User: The target is a DUF2007 domain-containing protein from Novispirillum itersonii: MIEILRTNDVVLLSALEVELTVNHIDTVILDGCSSAAFGGIGMVARRLMVPADQEQEARRVYSDFMKVHG
The starting binder is an antibody Fv: VH: QVQLVQSGPEVKKPGASVKVSCKASGYTFSYDIISWVRQAPGQGLEWLGWILPSEGYTNYAQKFQGRVTMTTDTSTSTASMELRSLRSDDTAVYYCARRSLRRPKGEPPLPGWALDPWGQGTLVTVSS VL: DIQMTQSPVSLSASVGDRVTITCRASQSILKRLNWYQQKPGRAPKLLIYYASTLQTGGPSRFSGRGSETEFSLTISSLQPEDFATYYCQQTLIYPFTFGQGTKLEIK

This is the structural model for those sequences.
């Protein structure tokens, strides 16, 4: 799993998660209650994660998404 | 076909621990999130948390933080949930349920963390 | 935590009736709402996801609508197999809380 986006903007996070999902890209969202959350000391940011073998396609979807919604 | 088969019912005393297992078949176990949900008798559904088998990542509902541990064994395709320091209000049917991280291209995508399928449930009774 | 409130808590209806069940969130959940059907003694079954999308193989008489804080599940013509308890669930913010359920009974 690799991080694509870290944000406190739940609207953006949800919209991107849906866009990745409709493009058949798996997602996991980590927050302060997740076992991997300790990497961001003092932050309450949510992290959108994708499988490493989907990284290249995920970053292309993210780039295209940000052109329209950014 | 995807199936989740859970361990049998348990009877425990207050203060004890219980471990419920969930054996998966019909898909690649290490890639899909397993969520745990419980239902007290005659009551609604309560989300406990999830585990990602491939990474061991977990997220526990705050209410259960410190009392719950979720684990997986990929060699047996089994997820387990342990609940410690049991109280009588922990009496419930405990379900495992899958959220697929990948969808076959011939099927509609499943946004929004939908749970499908569910295990048959495991009754845990806590009584003094 | 986001509180999910269903109404009614229970409902009696006849085969062929149009039935609507509502679900309210304590804050905006966008469209991140799922509906589950549960028959007695059985596990819940996914019915609708993302507020309005019917699960593959689900009966077309079921529909979902809504966004933000107000959502509904409608059965256009009630069938005998639809008598069950229905739960909504939000999936925006952990913990992914459920509504308390709506029990649909035969009249």
């Amino acid at each position: 799993m690799i991080e694509i986006l870290r944000t406190n903007d739940v609207v953006l996070l949800s919209a991107l998660e849906v866009e990745l999902t409709v493009n058949h890209i798996d997602t996991v969202i980590l927050d302060g209650c997740s076992s991997a959350a300790f990497g961001g000391i003092g932050m309450v940011a949510r992290r959108l994660m994708v499988p490493a073998d989907q990284e290249q396609e995920a970053r292309r979807v993210y780039s295209d998404f940000m052109k329209v919604h950014g | 076909q995807v199936q989740l088969v859970q361990s049998g019912p348990e009877v425990k005393k207050p203060g004890a621990s219980v471990k419920v297992s969930c054996k998966a078949s019909g898909y690649t176990f290490s890639y899909d999130i397993i969520s745990w949900v419980r239902q007290a008798p005659g009551q609604g559904l309560e989300w406990l948390g999830w585990i990602l088998p491939s990474e061991g990542y977990t997220n526990y509902a705050q209410k259960f933080q410190g009392r719950v541990t979720m684990t997986t064994d990929t060699s047996t395709s089994t997820a387990s949930m342990e609940l410690r320091s049991l109280r009588s209000d922990d009496t419930a049917v405990y379900y495992c349920a899958r959220r697929s991280l990948r969808r076959p291209k011939g099927e509609p995508p499943l946004p929004g963390w939908a749970l499908d399928p569910w295990g048959q449930g495991t009754l845990v009774t806590v009584s003094s | 935590d986001i509180q999910m409130t269903q109404s009614p808590v229970s409902l009696s209806a006849s085969v062929g009736d149009r039935v609507t069940i509502t679900c309210r969130a304590s804050q905006s959940i966008l469209k991140r709402l799922n509906w589950y059907q549960q028959k007695p003694g059985r596990a819940p079954k996914l019915l609708i996801y993302y507020a309005s999308t019917l699960q593959t193989g689900g009966p077309s008489r079921f529909s979902g609508r809504g966004s933000e804080t107000e959502f509904s599940l409608t059965i256009s013509s009630l069938q005998p197999e639809d008598f069950a308890t229905y739960y909504c669930q939000q999936t925006l913010i952990y913990p992914f809380t459920f509504g308390q359920g709506t029990k649909l009974e035969i009249k």
Where do they meet?

Advisor: The heavy chain covers target M1, a strand carrying V28 and L30, and the flanking loops. Its CDR-H3 also reaches a target helix at V18 and T21, while the light chain meets that helix around S14 and E17. Numbering is sequential along each chain, without an antibody scheme. All structures and binding outcomes here are computed predictions, not measurements.

User: Heavy-chain P104 grazes target H24, and heavy-chain L110 grazes target T21. What consequence does P104K/L110V have for binding?

Advisor: Predicted binding becomes stronger, and this mutant becomes the parent. K104 has no steady contact, V110 still grazes T21, and heavy-chain R99 loses its salt bridge to target E17, so the contacts don't explain the gain.

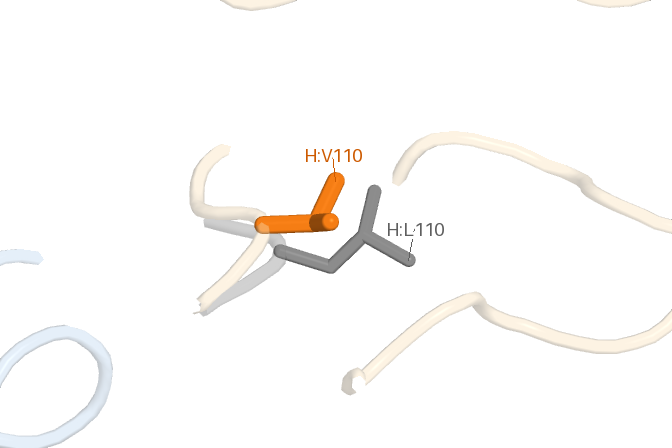
Heavy-chain L110V, with the old side chain gray and the new orange; target residues, blue elsewhere, are too distant to draw. Only one of the repeated predictions is pictured each time, with dashes for its possible hydrogen bonds; some don't hold up in repeat predictions, and the text doesn't count them.

User: Heavy-chain W50 rests against target V28 and L30, while heavy-chain E55 touches target M1 and hydrogen-bonds to its backbone. Does W50L/E55F bind less well than the parent?

Advisor: Yes, far less well in the prediction, which finds no reliable binding pose. Shrinking the hydrophobic cover over the strand or removing the hydrogen-bonding side chain could be responsible.

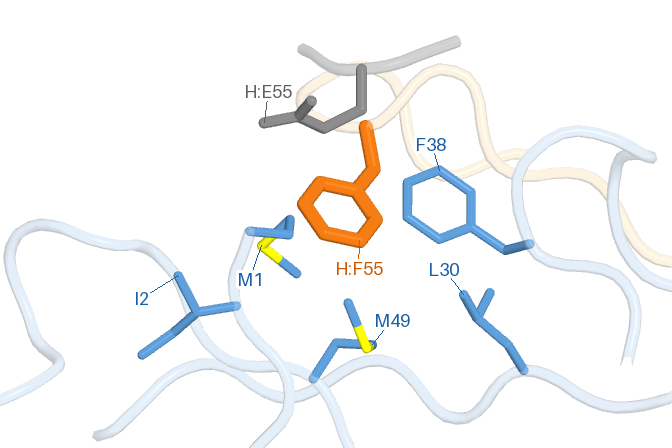
Heavy-chain E55F, laid onto the parent's pose, near target M1, L30 and F38.

User: Heavy-chain Y57 lies against target M1 and L30, and light-chain I93 brushes target R46. Would Y57N/I93V be a gain or a loss?

Advisor: A large predicted loss. V93 still brushes R46, but N57 leaves M1 and hardly reaches L30. A small polar amide probably cannot replace a ring against those hydrophobic side chains.

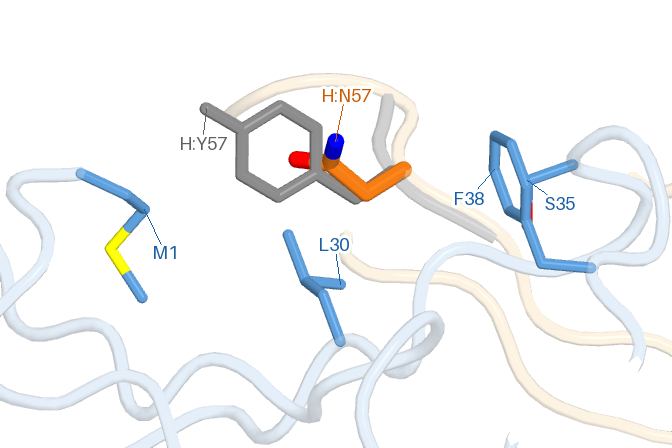
Heavy-chain Y57N with target M1, L30, S35 and F38.

User: Heavy-chain V110 grazes target T21, and heavy-chain W113 skims target E17 and T27 through I29. How would you describe the impact of V110L/W113F?

Advisor: Negligible, by the prediction, so the parent stays. L110 grazes T21 and F113 has no steady contact, while heavy-chain Y57 and T58 gain contacts with target A36 and S35. Both substituted positions seem tolerant, unless their effects cancel.

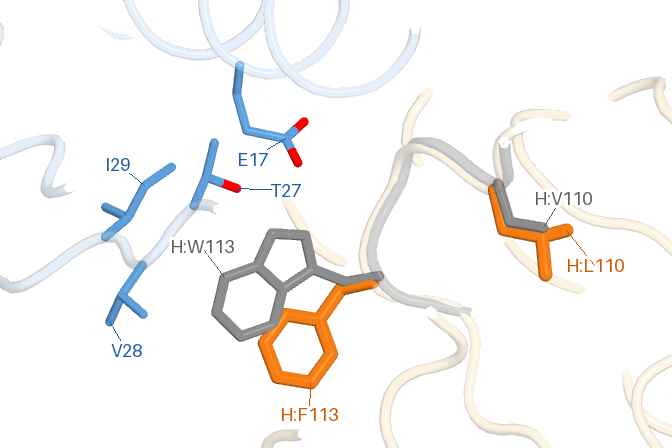
Heavy-chain V110L/W113F with target E17, T27, V28 and I29.

User: Heavy-chain Y57 covers target M1 and L30. Light-chain Y94 hydrogen-bonds to the target's I29 backbone and leans on its D31. Is Y57F/Y94F worse at binding than the parent?

Advisor: Yes, it is predicted to be worse. F57 keeps its packing, but F94 loses the hydrogen bond and most contact with D31, making the Y94 hydroxyl the likelier one to matter.

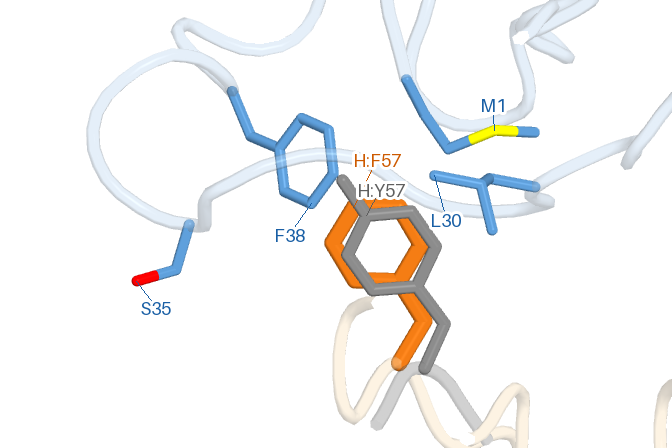
Heavy-chain Y57F beside target M1, L30, S35 and F38.

User: Heavy-chain E55 engages target M1, while heavy-chain T58 has no steady contact in this parent. Does E55D/T58I improve complementarity?

Advisor: No, modelled binding worsens. D55 keeps both the hydrogen bond and the packing at M1, and I58 forms no lasting contact, which leaves the decline unexplained.

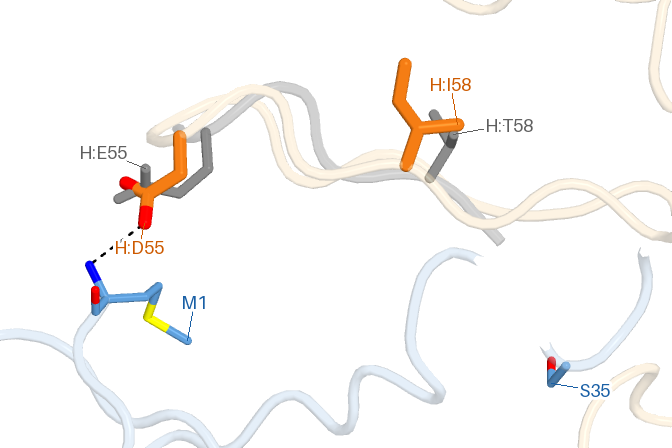
Heavy-chain E55D/T58I with target M1 and S35.

User: Heavy-chain P111 sits against target V18 and T21. Light-chain R32 hydrogen-bonds to target S14 and forms a salt bridge with target E17. What does P111Y/R32Y do to binding?

Advisor: Predicted binding becomes far weaker, and no dependable pose emerges. Tyrosine cannot form the salt bridge, and replacing proline may distort the loop or crowd the helix. Either could be the cause.

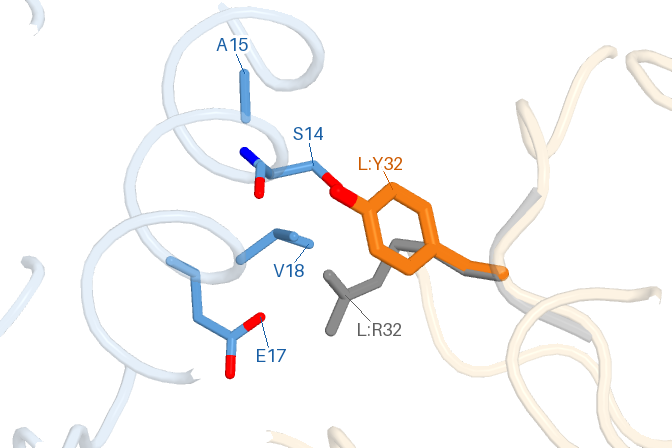
Light-chain R32Y, laid onto the parent's pose, with target S14, E17 and V18.

User: Heavy-chain G112 just reaches target E17, and light-chain I93 brushes target R46. Does G112S/I93V bind less well than the parent?

Advisor: Yes, it is expected to bind less well. S112 has no steady contact, V93 still brushes R46, and light-chain Y50 loses its packing against target V18. Glycine may allow a loop shape that serine disfavors, though neither substitution is tested alone.

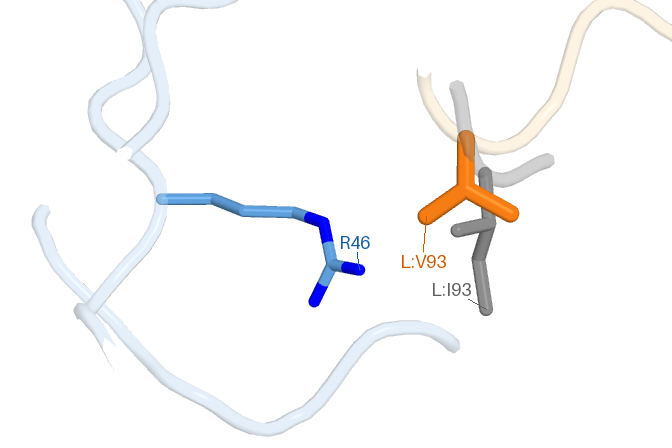
Light-chain I93V beside target R46.

User: Heavy-chain Y57 covers target M1 and L30, and heavy-chain L101 lightly touches target D26. Would Y57G/L101V be a gain or a loss?

Advisor: A large computed loss. G57 makes no steady contact, while V101 still grazes D26. Heavy-chain L52 and W113 gain packing on the target strand, but apparently cannot make up for the missing ring.

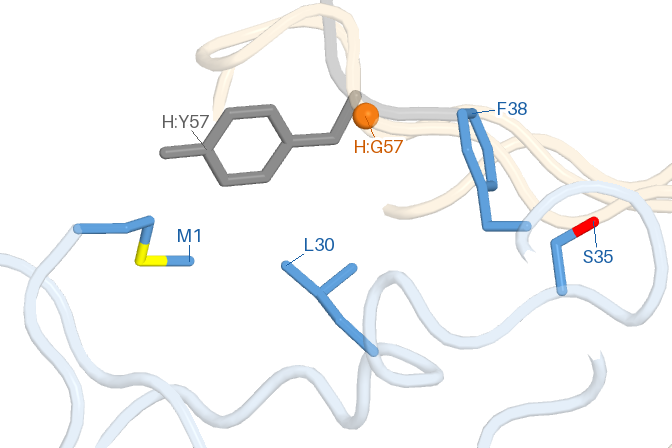
Heavy-chain Y57G with target M1, L30, S35 and F38.

User: Heavy-chain R103 forms a salt bridge with target D26, and heavy-chain V110 grazes target T21. How would you describe the impact of R103N/V110T?

Advisor: Negative, according to the prediction. N103 touches target H24 and hydrogen-bonds to D26 through its own backbone, while T110 still grazes T21. These neutral contacts probably do not repay the lost charge pairing.

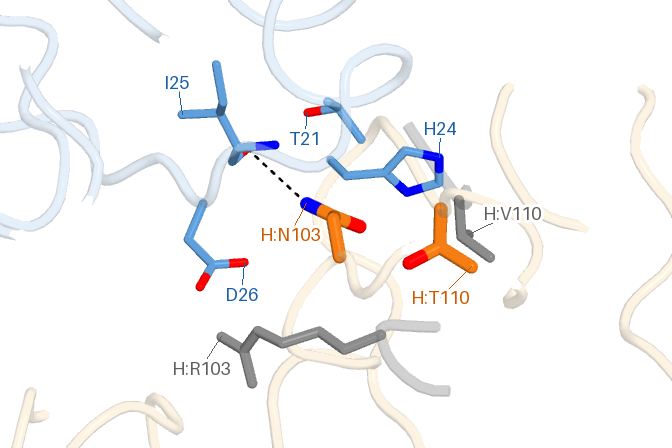
Heavy-chain R103N/V110T with target T21, H24 and D26.

User: Heavy-chain T58 lacks a steady contact, and light-chain R32 holds target S14 and E17. Is T58D/R32Q worse at binding than the parent?

Advisor: Yes, predicted binding is worse. D58 gains hydrogen bonds to target S35, and Q32 keeps the bond to S14, but the E17 salt bridge disappears. Losing that positive charge plausibly outweighs the additions.

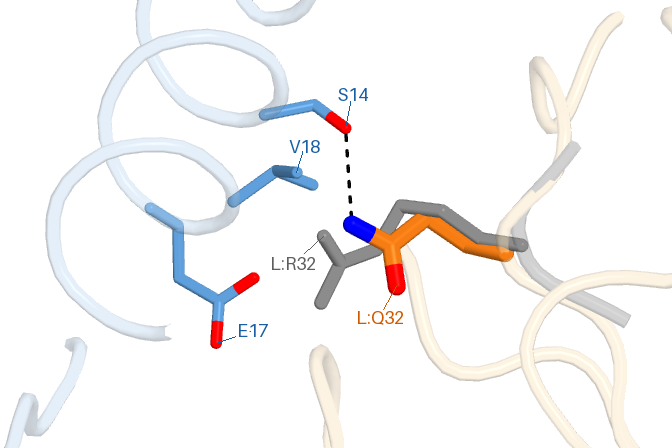
Light-chain R32Q with target S14, E17 and V18.

User: From those same parent contacts, does pairing heavy-chain T58L with light-chain R32Q improve complementarity?

Advisor: No, modelled binding worsens greatly. Q32 again keeps S14 without the salt bridge, although heavy-chain R99 now pairs with target E17. L58 only skims target C33. Since both mutants share R32Q, aspartate appears to suit position 58 better than leucine, probably by bonding to target S35.

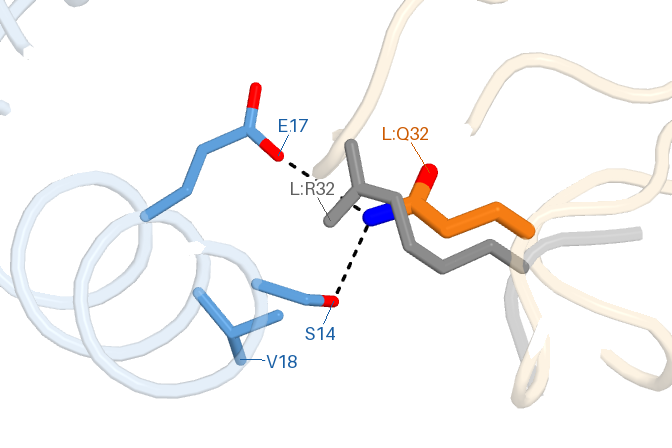
Light-chain R32Q in this pairing, beside target S14, E17 and V18.

User: Heavy-chain E107 brushes target H24, while light-chain Y94 bonds to the target's I29 backbone and leans on its D31. What consequence does E107Y/Y94W have?

Advisor: Computed binding becomes much weaker. Y107 has no steady contact, W94 loses the hydrogen bond and hardly reaches D31, and heavy-chain Y57 slips off target M1. Tryptophan probably cannot place a donor where tyrosine's hydroxyl sits, though E107Y may contribute.

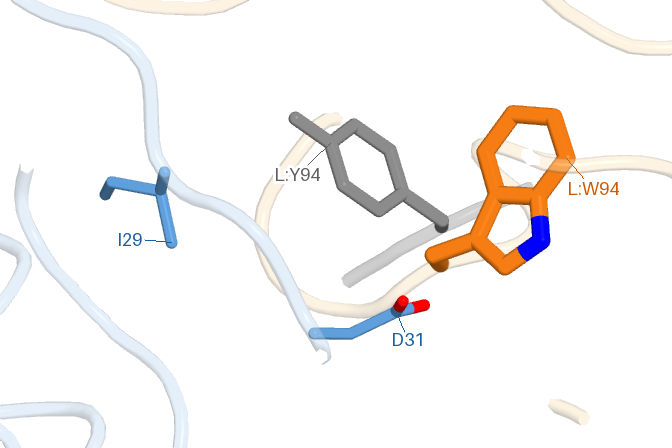
Light-chain Y94W with target I29 and D31.

User: Heavy-chain Y57 covers target M1 and L30, and heavy-chain N59 hydrogen-bonds to target D31. Does Y57S/N59V bind less well than the parent?

Advisor: Yes, far less well as modelled. S57 has no lasting contact, V59 merely grazes L30, and light-chain Y94 loses its packing against D31. The likely cause is removing hydrophobic cover and a neighboring polar anchor together.

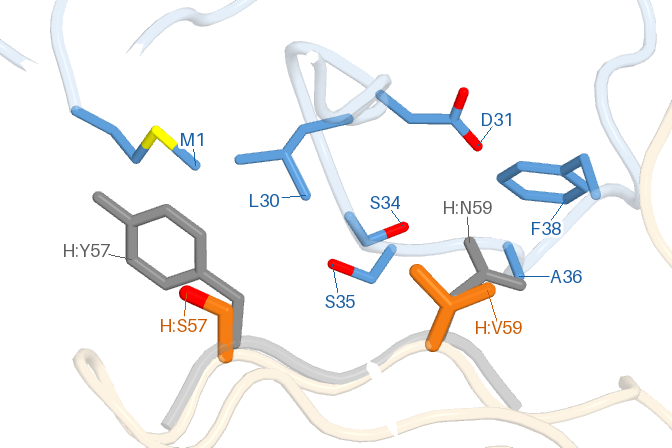
Heavy-chain Y57S/N59V with target M1, L30, D31 and S34.

User: Heavy-chain Y31 has no steady contact, and heavy-chain W113 skims target E17 and T27 through I29. Would Y31N/W113H be a gain or a loss?

Advisor: A predicted gain, and both substitutions are kept. N31 lightly touches target D26, H113 has no steady contact, and heavy-chain Y57 gains packing against target A36. Trimming two bulky, little-used rings may help the loops settle, but the contacts offer little explanation and neither substitution can take sole credit.

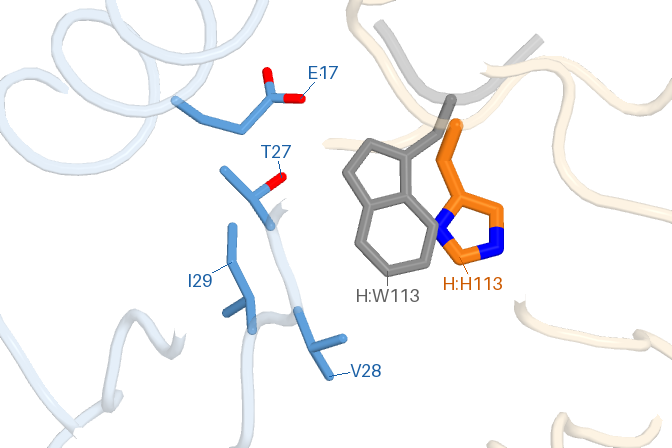
Heavy-chain W113H with target E17, T27, V28 and I29.

User: Which design is best overall?

Advisor: The one carrying heavy-chain Y31N/P104K/L110V/W113H, with the light chain unchanged: VH: QVQLVQSGPEVKKPGASVKVSCKASGYTFSNDIISWVRQAPGQGLEWLGWILPSEGYTNYAQKFQGRVTMTTDTSTSTASMELRSLRSDDTAVYYCARRSLRRKKGEPPVPGHALDPWGQGTLVTVSS VL: DIQMTQSPVSLSASVGDRVTITCRASQSILKRLNWYQQKPGRAPKLLIYYASTLQTGGPSRFSGRGSETEFSLTISSLQPEDFATYYCQQTLIYPFTFGQGTKLEIK
It is predicted to bind far better than the start, with moderate confidence in the modelled interface.

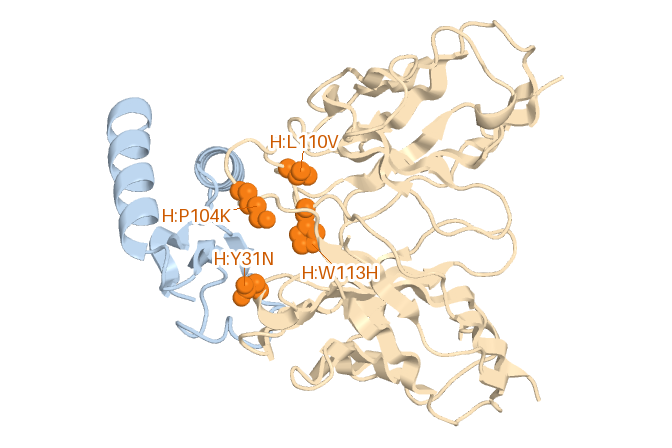
The final complex, target pale blue and binder pale orange, with side chains that differ from the start as orange spheres.

User: What does this target want from a binder?

Advisor: The substitutions come in pairs, so single-position lessons are inferences. The predictions favor an aromatic ring at heavy-chain 57 over target M1 and L30, alongside heavy-chain W50 on the hydrophobic strand, E55 at target M1 and N59 bonding to target D31. They favor positive partners for the target's acids, light-chain R32 for E17 and heavy-chain R103 for D26. They also favor light-chain Y94, whose hydroxyl can reach the target's I29 backbone, and compact heavy-chain P111 and G112 beside the helix.

They disfavor small residues at heavy-chain 57, neutral replacements for those arginines, other aromatics at light-chain 94 and, less clearly, hydrophobic residues at heavy-chain 58. The predicted gains come from keeping the main anchors and varying heavy-chain loop positions that hardly contact the target.